# Side-chain changes in a minibinder for a MarR-family regulator

The starting design is a 70-residue minibinder that lays two helices against a MarR-family DNA-binding transcriptional regulator from Bacillota. All structures and binding effects described here come from computation, not from experiment.

Target sequence: MRFKTCINYLLTASQHEVFGLLSDRLSQYGVTPGQYGVLSYLWEKEQANPKDLARELSLENSTISGVLDRMQKKGLIDRLLDPDDRRSIQVVLTPAGRALEADVLRAVDEVNEEVLSRFDPETAETLIRCLQKIADTRAPEREEEELPKN

Starting binder sequence: SVEEIIEILEDMYIEALDFGMSPEDAKKEMIRMYRKKADESDEEEKKIYEEREDEFIERLKEIRKELEEQ

In silico complex, binder last:
């Protein structure tokens, strides 16, 4: 019983279920859930370095590196050297990656609706807010600065 | 095409492992999706999916082995 109400277990089981639904719905567009995350960021920000992507998507750097490799092989992104820091790269969308926006966003919305329709609207909104709050629980508070640069 | 679906399922397998899904659960999920694609296909494509299922499963094993060697 306690194992079945452990938040870590519930989130793991829920994530696996939703990952399957999202993967299935995105497969017709040739996109994985991780690739959607990268596309979603780039559709809004136009470019990103891999460290920002890893941080924003809450993924390890090795995971992001693999996702980017596979996206580039499929022609969805390009990697450009940062002219100001040659050890840094900028990830940008190709026309193919840009063209996916409408279809992929609609597919994601449909998956969200499929999952959330199990609840009444007020409960669904509460669920989203609670998950967002849990995701922010370990974010550092900014009232205390980290070490001074000087 | 069948090959395009296989390639995306292989990418999804890698991500499932990266997201912490056990190898057995990730494999079961990919096989489930593979069979679902077969069932959604016309009879000609469904036959191709069914004939290639063992090959697909072997490719998943190869992917796991390659990832462990990183």
């Amino acid at each position: 019983m306690r194992f079945k109400t452990c938040i870590n277990y519930l989130l793991t089981a829920s994530q696996h279920e939703v990952f399957g639904l999202l993967s299935d719905r995105l497969s017709q567009y040739g996109v994985t859930p991780g690739q959607y995350g990268v596309l979603s960021y780039l559709w809004e920000k136009e470019q990103a370095n891999p460290k920002d992507l890893a941080r924003e998507l809450s993924l390890e750097n090795s995971t992001i590196s693999g996702v980017l490799d596979r996206m580039q092989k499929k022609g969805l992104i390009d990697r450009l050297l940062d002219p100001d820091d040659r050890r840094s790269i900028q990830v940008v969308l190709t026309p193919a990656g840009r063209a996916l926006e409408a279809d992929v966003l609609r597919a994601v919305d449909e998956v969200n609706e499929e999952v959330l329709s199990r609840f009444d609207p007020e409960t669904a909104e509460t669920l989203i807010r609670c998950l967002q709050k849990i995701a922010d629980t370990r974010a550092p508070e900014r009232e205390e600065e980290e070490l001074p640069k000087n | 095409s069948v090959e395009e679906i296989i390639e995306i399922l292989e990418d999804m397998y890698i991500e499932a492992l990266d997201f912490g899904m056990s190898p057995e659960d990730a494999k079961k999920e990919m096989i489930r999706m593979y069979r679902k694609k077969a069932d959604e296909s016309d009879e000609e494509e469904k036959k191709i999916y069914e004939e290639r299922e063992d090959e697909f499963i072997e490719r998943l094993k190869e992917i796991r082995k390659e990832l462990e060697e990183q």

The binder's first helix runs from the target's loop at Gly30 to Thr32, past target Phe19 and Gly34, to target Thr63 and Arg70. Its second helix lies along the target helix bearing Ser23, Asp24 and Ser27. Each variant is compared with the baseline, the best design up to that point.

## Met12Val and Glu29Leu

Binder Met12, in the first helix, rests against target Ser23, Ser27 and Thr32, while Glu29, in the second, grazes target Gly20. The Met12Val, Glu29Leu variant is a keeper, predicted to bind better, and becomes the baseline. Both new side chains reach target Phe19, and binder Lys37 gains a salt bridge to target Asp24. Nonpolar cover for the aromatic ring probably helps, although the credit cannot be divided.

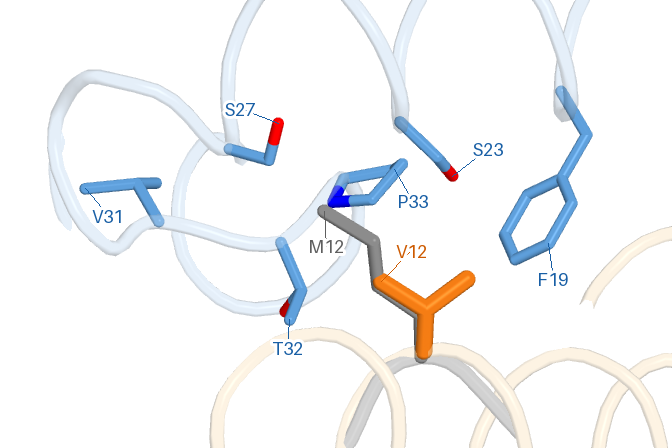
Met12Val near target Phe19, Ser23 and Thr32, with the old side chain gray, the new one orange and target residues blue, as in all close-ups. Throughout, dashed lines are the polar contacts of just the one model drawn; only those that persist from model to model count as bonds in the text.

## Ala16Ile

Binder Ala16 sets its methyl group against target Phe19. Should Ala16Ile be adopted, the target is expected to be held far more weakly, so alanine stays. Isoleucine still meets the ring, but binder Glu15 and Leu29 lose touch with it, suggesting that the extra bulk crowds its neighbors away.

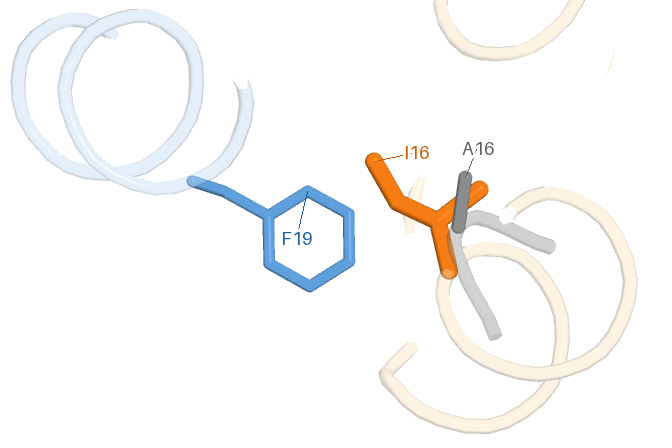
Ala16Ile beside target Phe19.

## Asp18Asn and Lys37Gln

Binder Asp18 lies against target Thr63, and Lys37 bonds to target Asp24 and Ser27. Both become neutral amides, through Asp18Asn and Lys37Gln. The predicted outcome for binding is a decline, and the baseline stands. Asn18 makes no lasting contact, and Gln37 only brushes target Ser27. Losing either charge could be responsible.

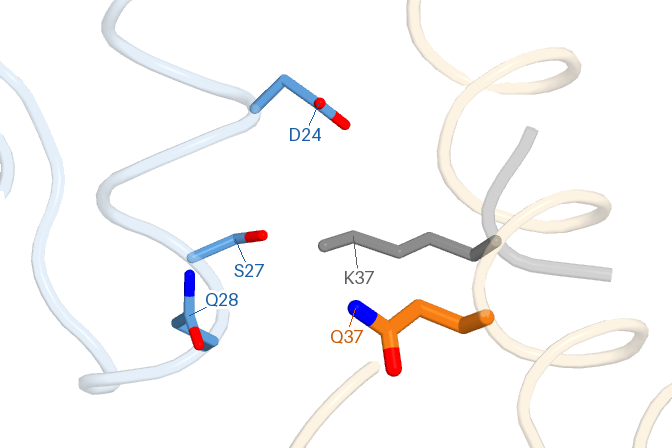
Lys37Gln with target Asp24, Ser27 and Gln28.

## Ile5Leu

Binder Ile5, early in the first helix, has only a faint contact with target Ser27. The Ile5Leu variant brings no predicted gain or loss and is not retained. Leucine makes no consistent contact, as might be tolerated at the rim. Binder Lys37 also loses its bonds to the target, hinting that they are not essential.

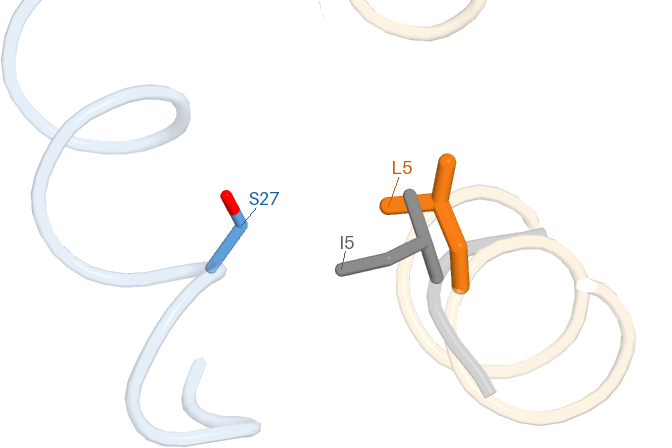
Ile5Leu near target Ser27.

## Glu15Ala and Asp18Gln

Binder Glu15 touches target Phe19 and hydrogen-bonds to target Thr32 and the Gly34 backbone, while Asp18 meets target Thr63. Should Glu15Ala and Asp18Gln be adopted, the modelled hold on the target becomes far weaker, so both are discarded. No reliable arrangement of the complex emerges. Alanine cannot make the glutamate's hydrogen bonds, a plausible cause, though Gln18 may contribute.

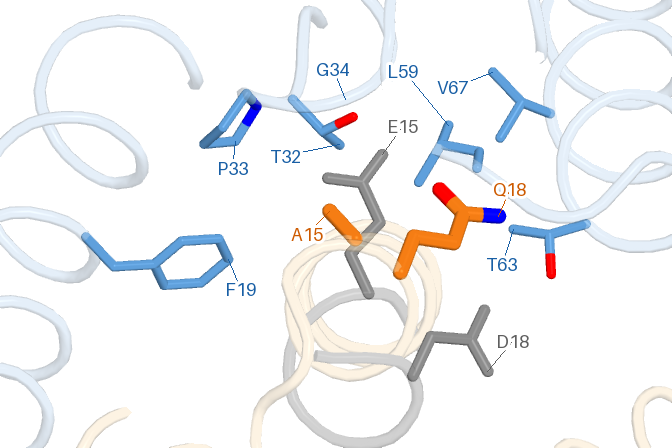
Glu15Ala and Asp18Gln with target Phe19, Thr32, Gly34 and Thr63.

## Glu15His

A single change, Glu15His, replaces the binder carboxylate that bonds to target Thr32 and Gly34. The computed outcome is a steep decline in binding, and glutamate stays. The binder cannot be placed with confidence. Histidine can form hydrogen bonds, but its shape and lack of negative charge presumably suit this site poorly.

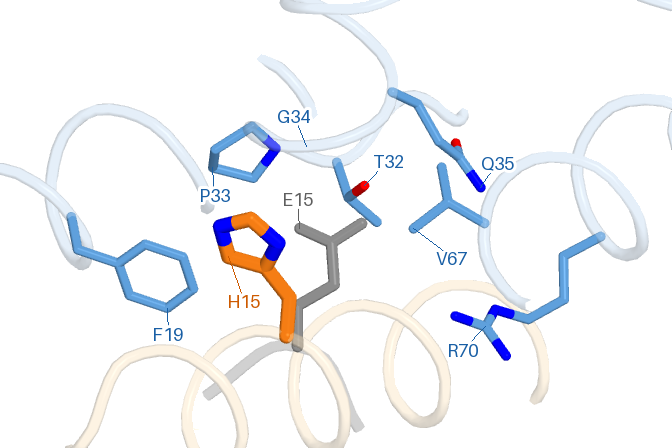
Glu15His near target Thr32, Gly34 and Gln35.

## Glu15Leu and Met33Arg

Binder Glu15 bonds to target Thr32 and Gly34, and Met33, in the second helix, covers target Ser23 and Asp24. The Glu15Leu, Met33Arg variant is dropped, with much poorer predicted binding. Its position on the target is uncertain. Leucine offers similar bulk without hydrogen-bond acceptors, which may explain the loss, but the arginine's share is unknown.

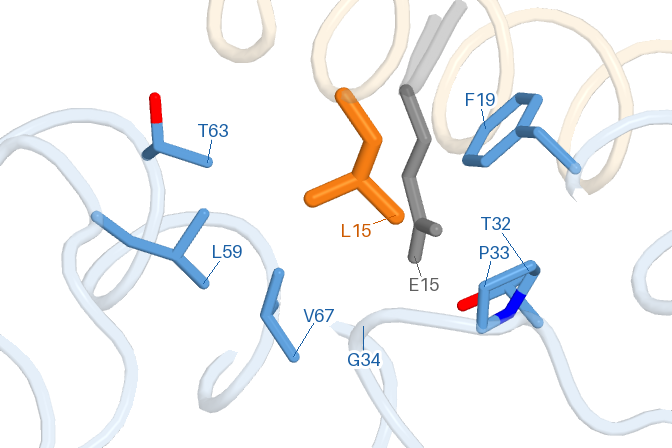
Glu15Leu with target Phe19, Thr32 and Gly34.

## Asp18Thr

Binder Asp18 sits against target Thr63. Should Asp18Thr be adopted, the target is expected to be held about equally tightly, and the baseline is left alone. Threonine only skims target Thr63, so the aspartate's contact and charge appear to contribute little.

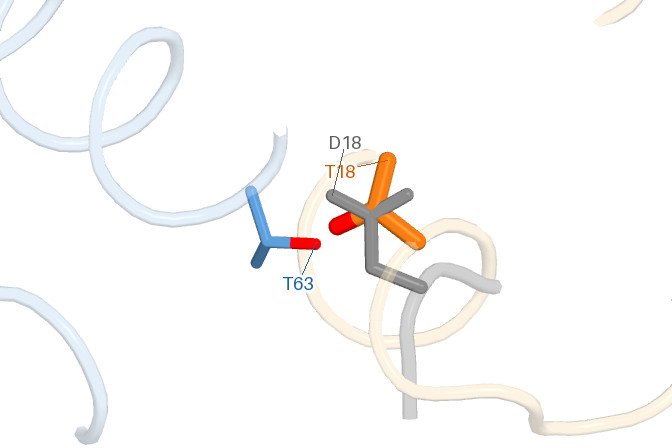
Asp18Thr beside target Thr63.

## Glu15Arg

The change Glu15Arg reverses the charge of the binder residue facing target Thr32 and Gly34. The predicted outcome is a large decline in binding, and the change is rejected. No dependable docking is found. Target Gly34 lies near the start of a helix, where exposed backbone NH groups favor acceptors, and arginine, a donor, is probably mismatched.

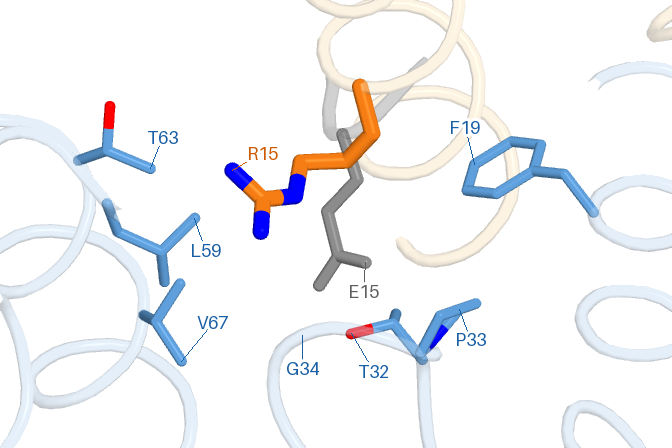
Glu15Arg near target Phe19, Thr32 and Gly34.

## Glu15Ala and Lys36Glu

Binder Glu15 hydrogen-bonds to target Thr32 and Gly34, and Lys36 forms a salt bridge with target Asp24. The Glu15Ala, Lys36Glu variant is set aside, as it is predicted to bind far worse. Ala15 touches target Thr32 without bonding, and Glu36 falls out of contact, perhaps repelled by target Asp24. Both helices lose polar links, and either loss may matter.

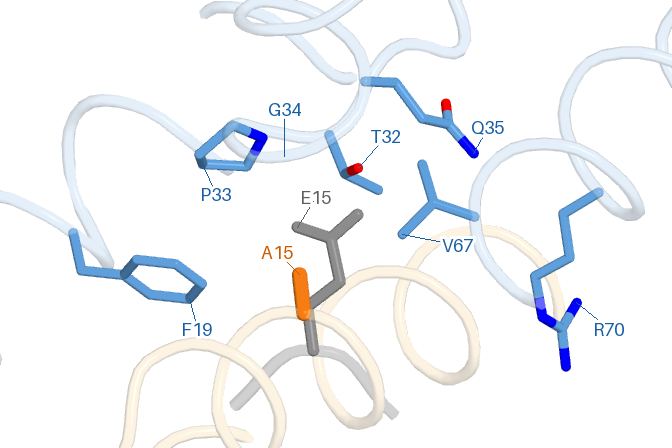
Glu15Ala with target Thr32, Gly34 and Gln35.

## Phe19Trp and Met33Arg

The binder's Phe19 nestles against the target's Phe19 and Leu59, while binder Met33 covers target Ser23 and Asp24. Should Phe19Trp and Met33Arg be adopted, the predicted grip is far weaker, so neither is kept. Arg33 gains a salt bridge to target Asp24 and a hydrogen bond to the target's Gly20 backbone, but Trp19 retains only target Leu59. Lost aromatic packing, or poor accommodation of arginine, may outweigh the new bonds.

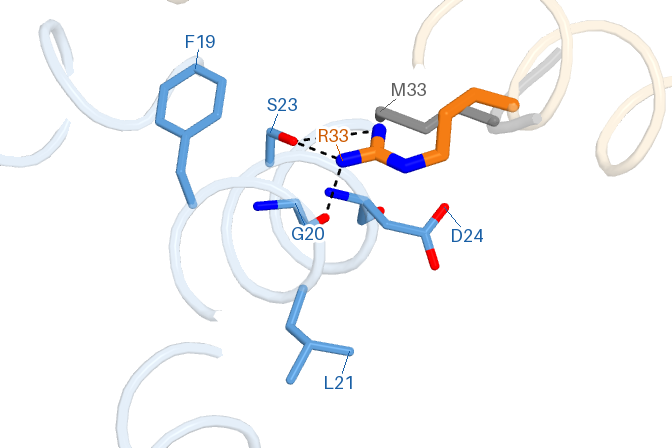
Met33Arg near target Gly20, Ser23 and Asp24.

## Glu15Gln

The change Glu15Gln preserves the shape of the binder side chain bonded to target Thr32 and Gly34 while removing its charge. The modelled outcome is a sharp decline in binding, and glutamate remains. Glutamine keeps the bond to target Gly34 and touches target Phe19 and Pro33, but loses target Thr32. So close a substitute suggests that the carboxylate itself matters.

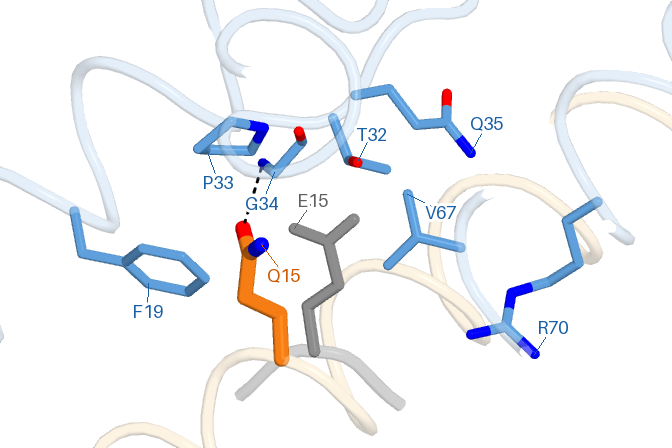
Glu15Gln with target Phe19, Thr32, Pro33 and Gly34.

## Ile8Ser and Leu29Phe

Binder Ile8 contacts target Ser27, Gly30 and Lys74, and Leu29 lies over target Phe19 and Gly20. The Ile8Ser, Leu29Phe variant is dropped, with weaker predicted binding. Ser8 gives up target Lys74, while Phe29 keeps the same partners. The contacts explain little, though serine's smaller nonpolar surface or phenylalanine's bulk could be the cause.

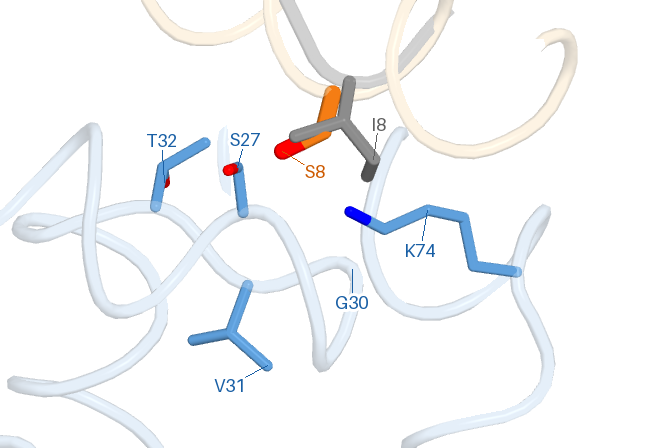
Ile8Ser near target Ser27, Gly30 and Lys74.

## Ile8Val

Binder Ile8, which touches target Ser27, Gly30 and Lys74, is shortened by one carbon. Should Ile8Val be adopted, the target is expected to be held more tightly, and this variant becomes the baseline. Valine trades target Lys74 for Val31. A compact but still nonpolar side chain seems to fit this loop better.

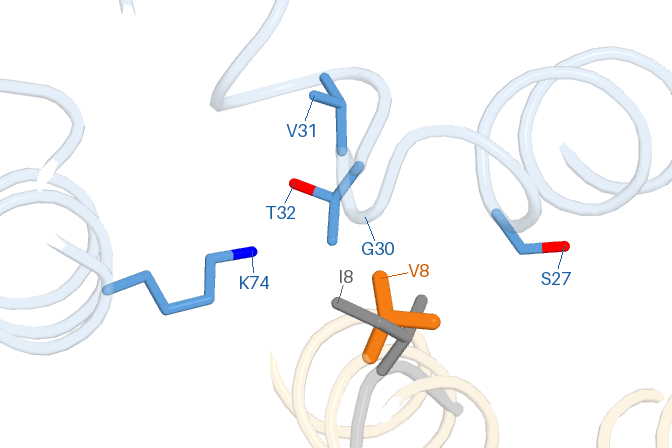
Ile8Val with target Ser27, Gly30, Val31 and Lys74.

## Asp18Glu and Met33Val

Binder Asp18 touches target Thr63, and Met33 spans target Ser23 and Asp24. The changes are Asp18Glu and Met33Val. The predicted outcome for binding is an improvement, and both enter the baseline. Glu18 forms a salt bridge with target Arg70 and a backbone hydrogen bond with target Thr63, while Val33 settles against target Gly20 and Asp24. Binder Glu15 now also bonds to the target's Gln35 backbone. The longer acid's reach and a closer fit over glycine may both help.

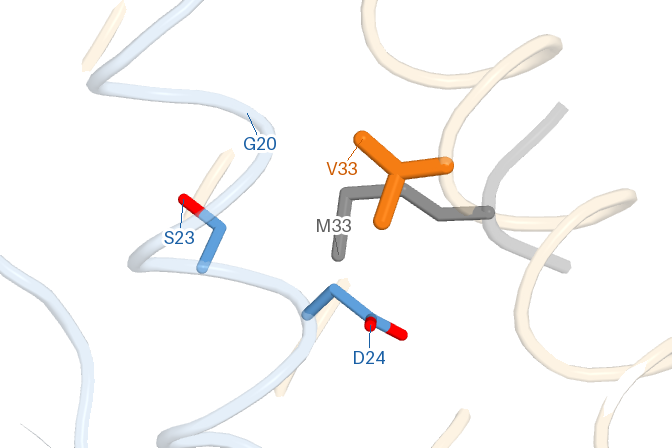
Met33Val beside target Gly20, Ser23 and Asp24.

## Glu15Arg and Phe19Glu

Binder Glu15 now bonds to target Thr32, Gly34 and Gln35, and binder Phe19 contacts target Phe19, Gly34, Leu59 and Thr63. The Glu15Arg, Phe19Glu variant is discarded, being predicted to bind far worse. No trustworthy binding geometry results. Arginine alone had this effect earlier, and placing a charge in a largely nonpolar patch is unlikely to compensate.

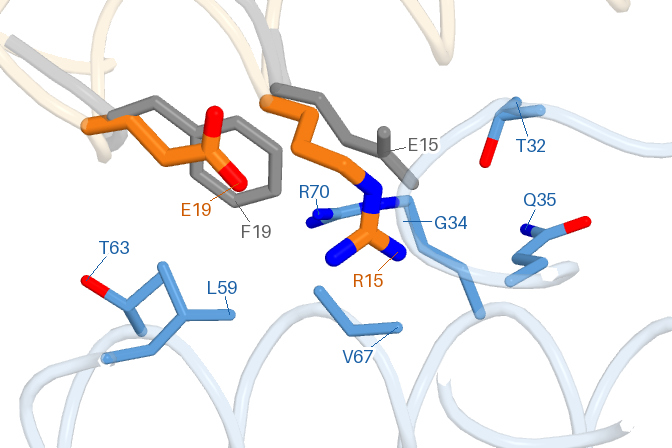
Glu15Arg and Phe19Glu laid onto the earlier design's pose, near target Thr32, Gly34, Leu59 and Thr63.

## Asp25Leu and Val33Leu

In the binder's second helix, Asp25 meets target His16, and Val33 meets target Gly20 and Asp24. Should Asp25Leu and Val33Leu be adopted, the computed hold is weaker, so the baseline stands. Leu25 hardly reaches target His16, and Leu33 loses target Gly20. Either may have loosened the fit of this helix.

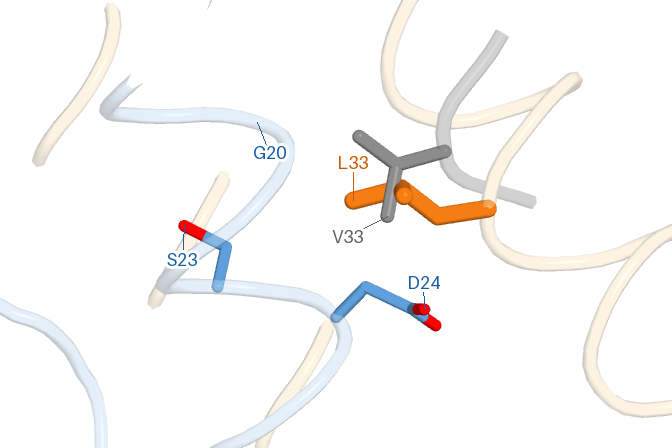
Val33Leu with target Gly20, Ser23 and Asp24.

## Ile5Lys and Val33Phe

Binder Ile5 rests on target Ser27, and Val33 on target Gly20 and Asp24. The changes are Ile5Lys and Val33Phe. The predicted outcome is a decline in binding, and neither is carried forward. Lys5 drifts out of contact, and Phe33 adds target Ser23, but binder Glu15 loses its bond to target Gln35. The larger ring may shift the binder, although its effect is not isolated.

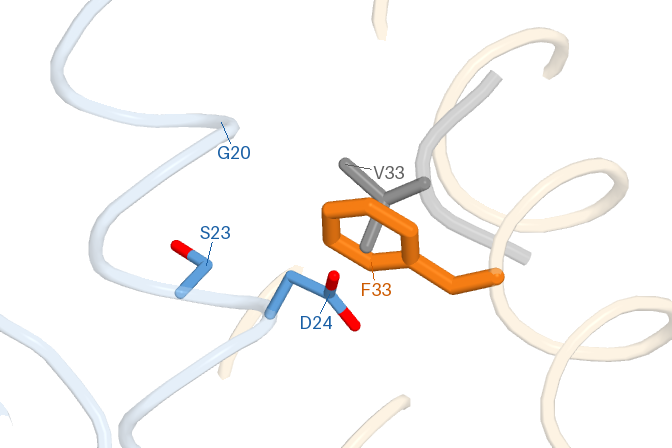
Val33Phe near target Gly20, Ser23 and Asp24.

## Ala16Met and Glu18Asn

Binder Ala16 abuts target Phe19, and Glu18 bonds to target Thr63 and Arg70. The Ala16Met, Glu18Asn variant is dropped, with far poorer predicted binding. Met16 still touches target Phe19, but Asn18 has no salt bridge and only grazes target Thr63, and binder Glu15 loses target Gln35. Crowding at position 16, as inferred for isoleucine, may compound the lost charge.

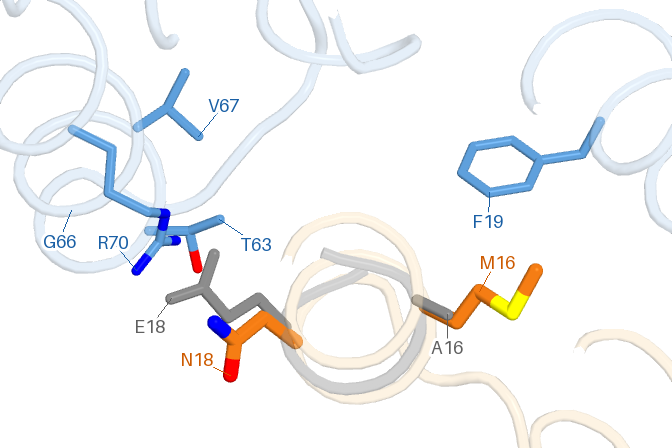
Glu18Asn and Ala16Met with target Phe19, Thr63 and Arg70.

## The resulting design

The best design carries Ile8Val, Met12Val, Asp18Glu, Glu29Leu and Met33Val. It is predicted to bind far better than the starting design, with a confidently modelled interface.

Final binder sequence: SVEEIIEVLEDVYIEALEFGMSPEDAKKLMIRVYRKKADESDEEEKKIYEEREDEFIERLKEIRKELEEQ

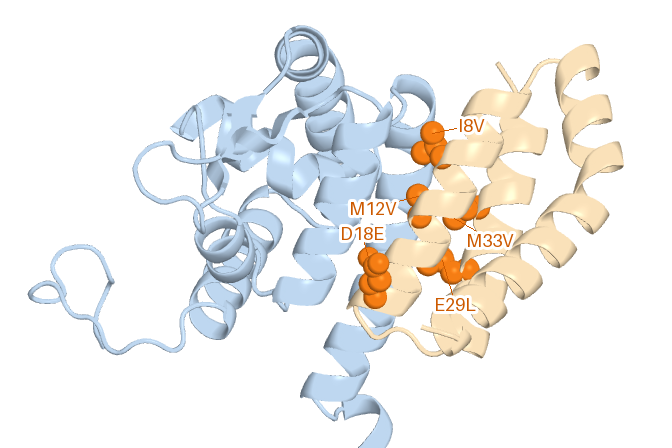
The whole final complex, with the target pale blue, the binder pale orange and side chains that differ from the start as orange spheres.

## What the target wants from a binder

Above all, the predictions favor glutamate at binder position 15, accepting hydrogen bonds from target Thr32 and the backbone of Gly34 and Gln35. Every variant that replaces it fares far worse, even with glutamine.

Around target Phe19, they favor closely fitted nonpolar side chains: the binder's Val12, Ala16, Phe19 and Leu29. Valine is also favored at binder position 8, against the target's Gly30 loop, and at 33, over target Gly20. At the flanks, the favored design pairs binder Glu18 with target Arg70, and binder Lys36 and Lys37 with target Asp24. Apart from Glu15, Ala16 and Val8, these preferences rest on paired changes and are less certain.

The predictions argue against losing the carboxylate at position 15, adding bulk at 16 and, more tentatively, enlarging 19 or 33 or placing an acid opposite target Asp24.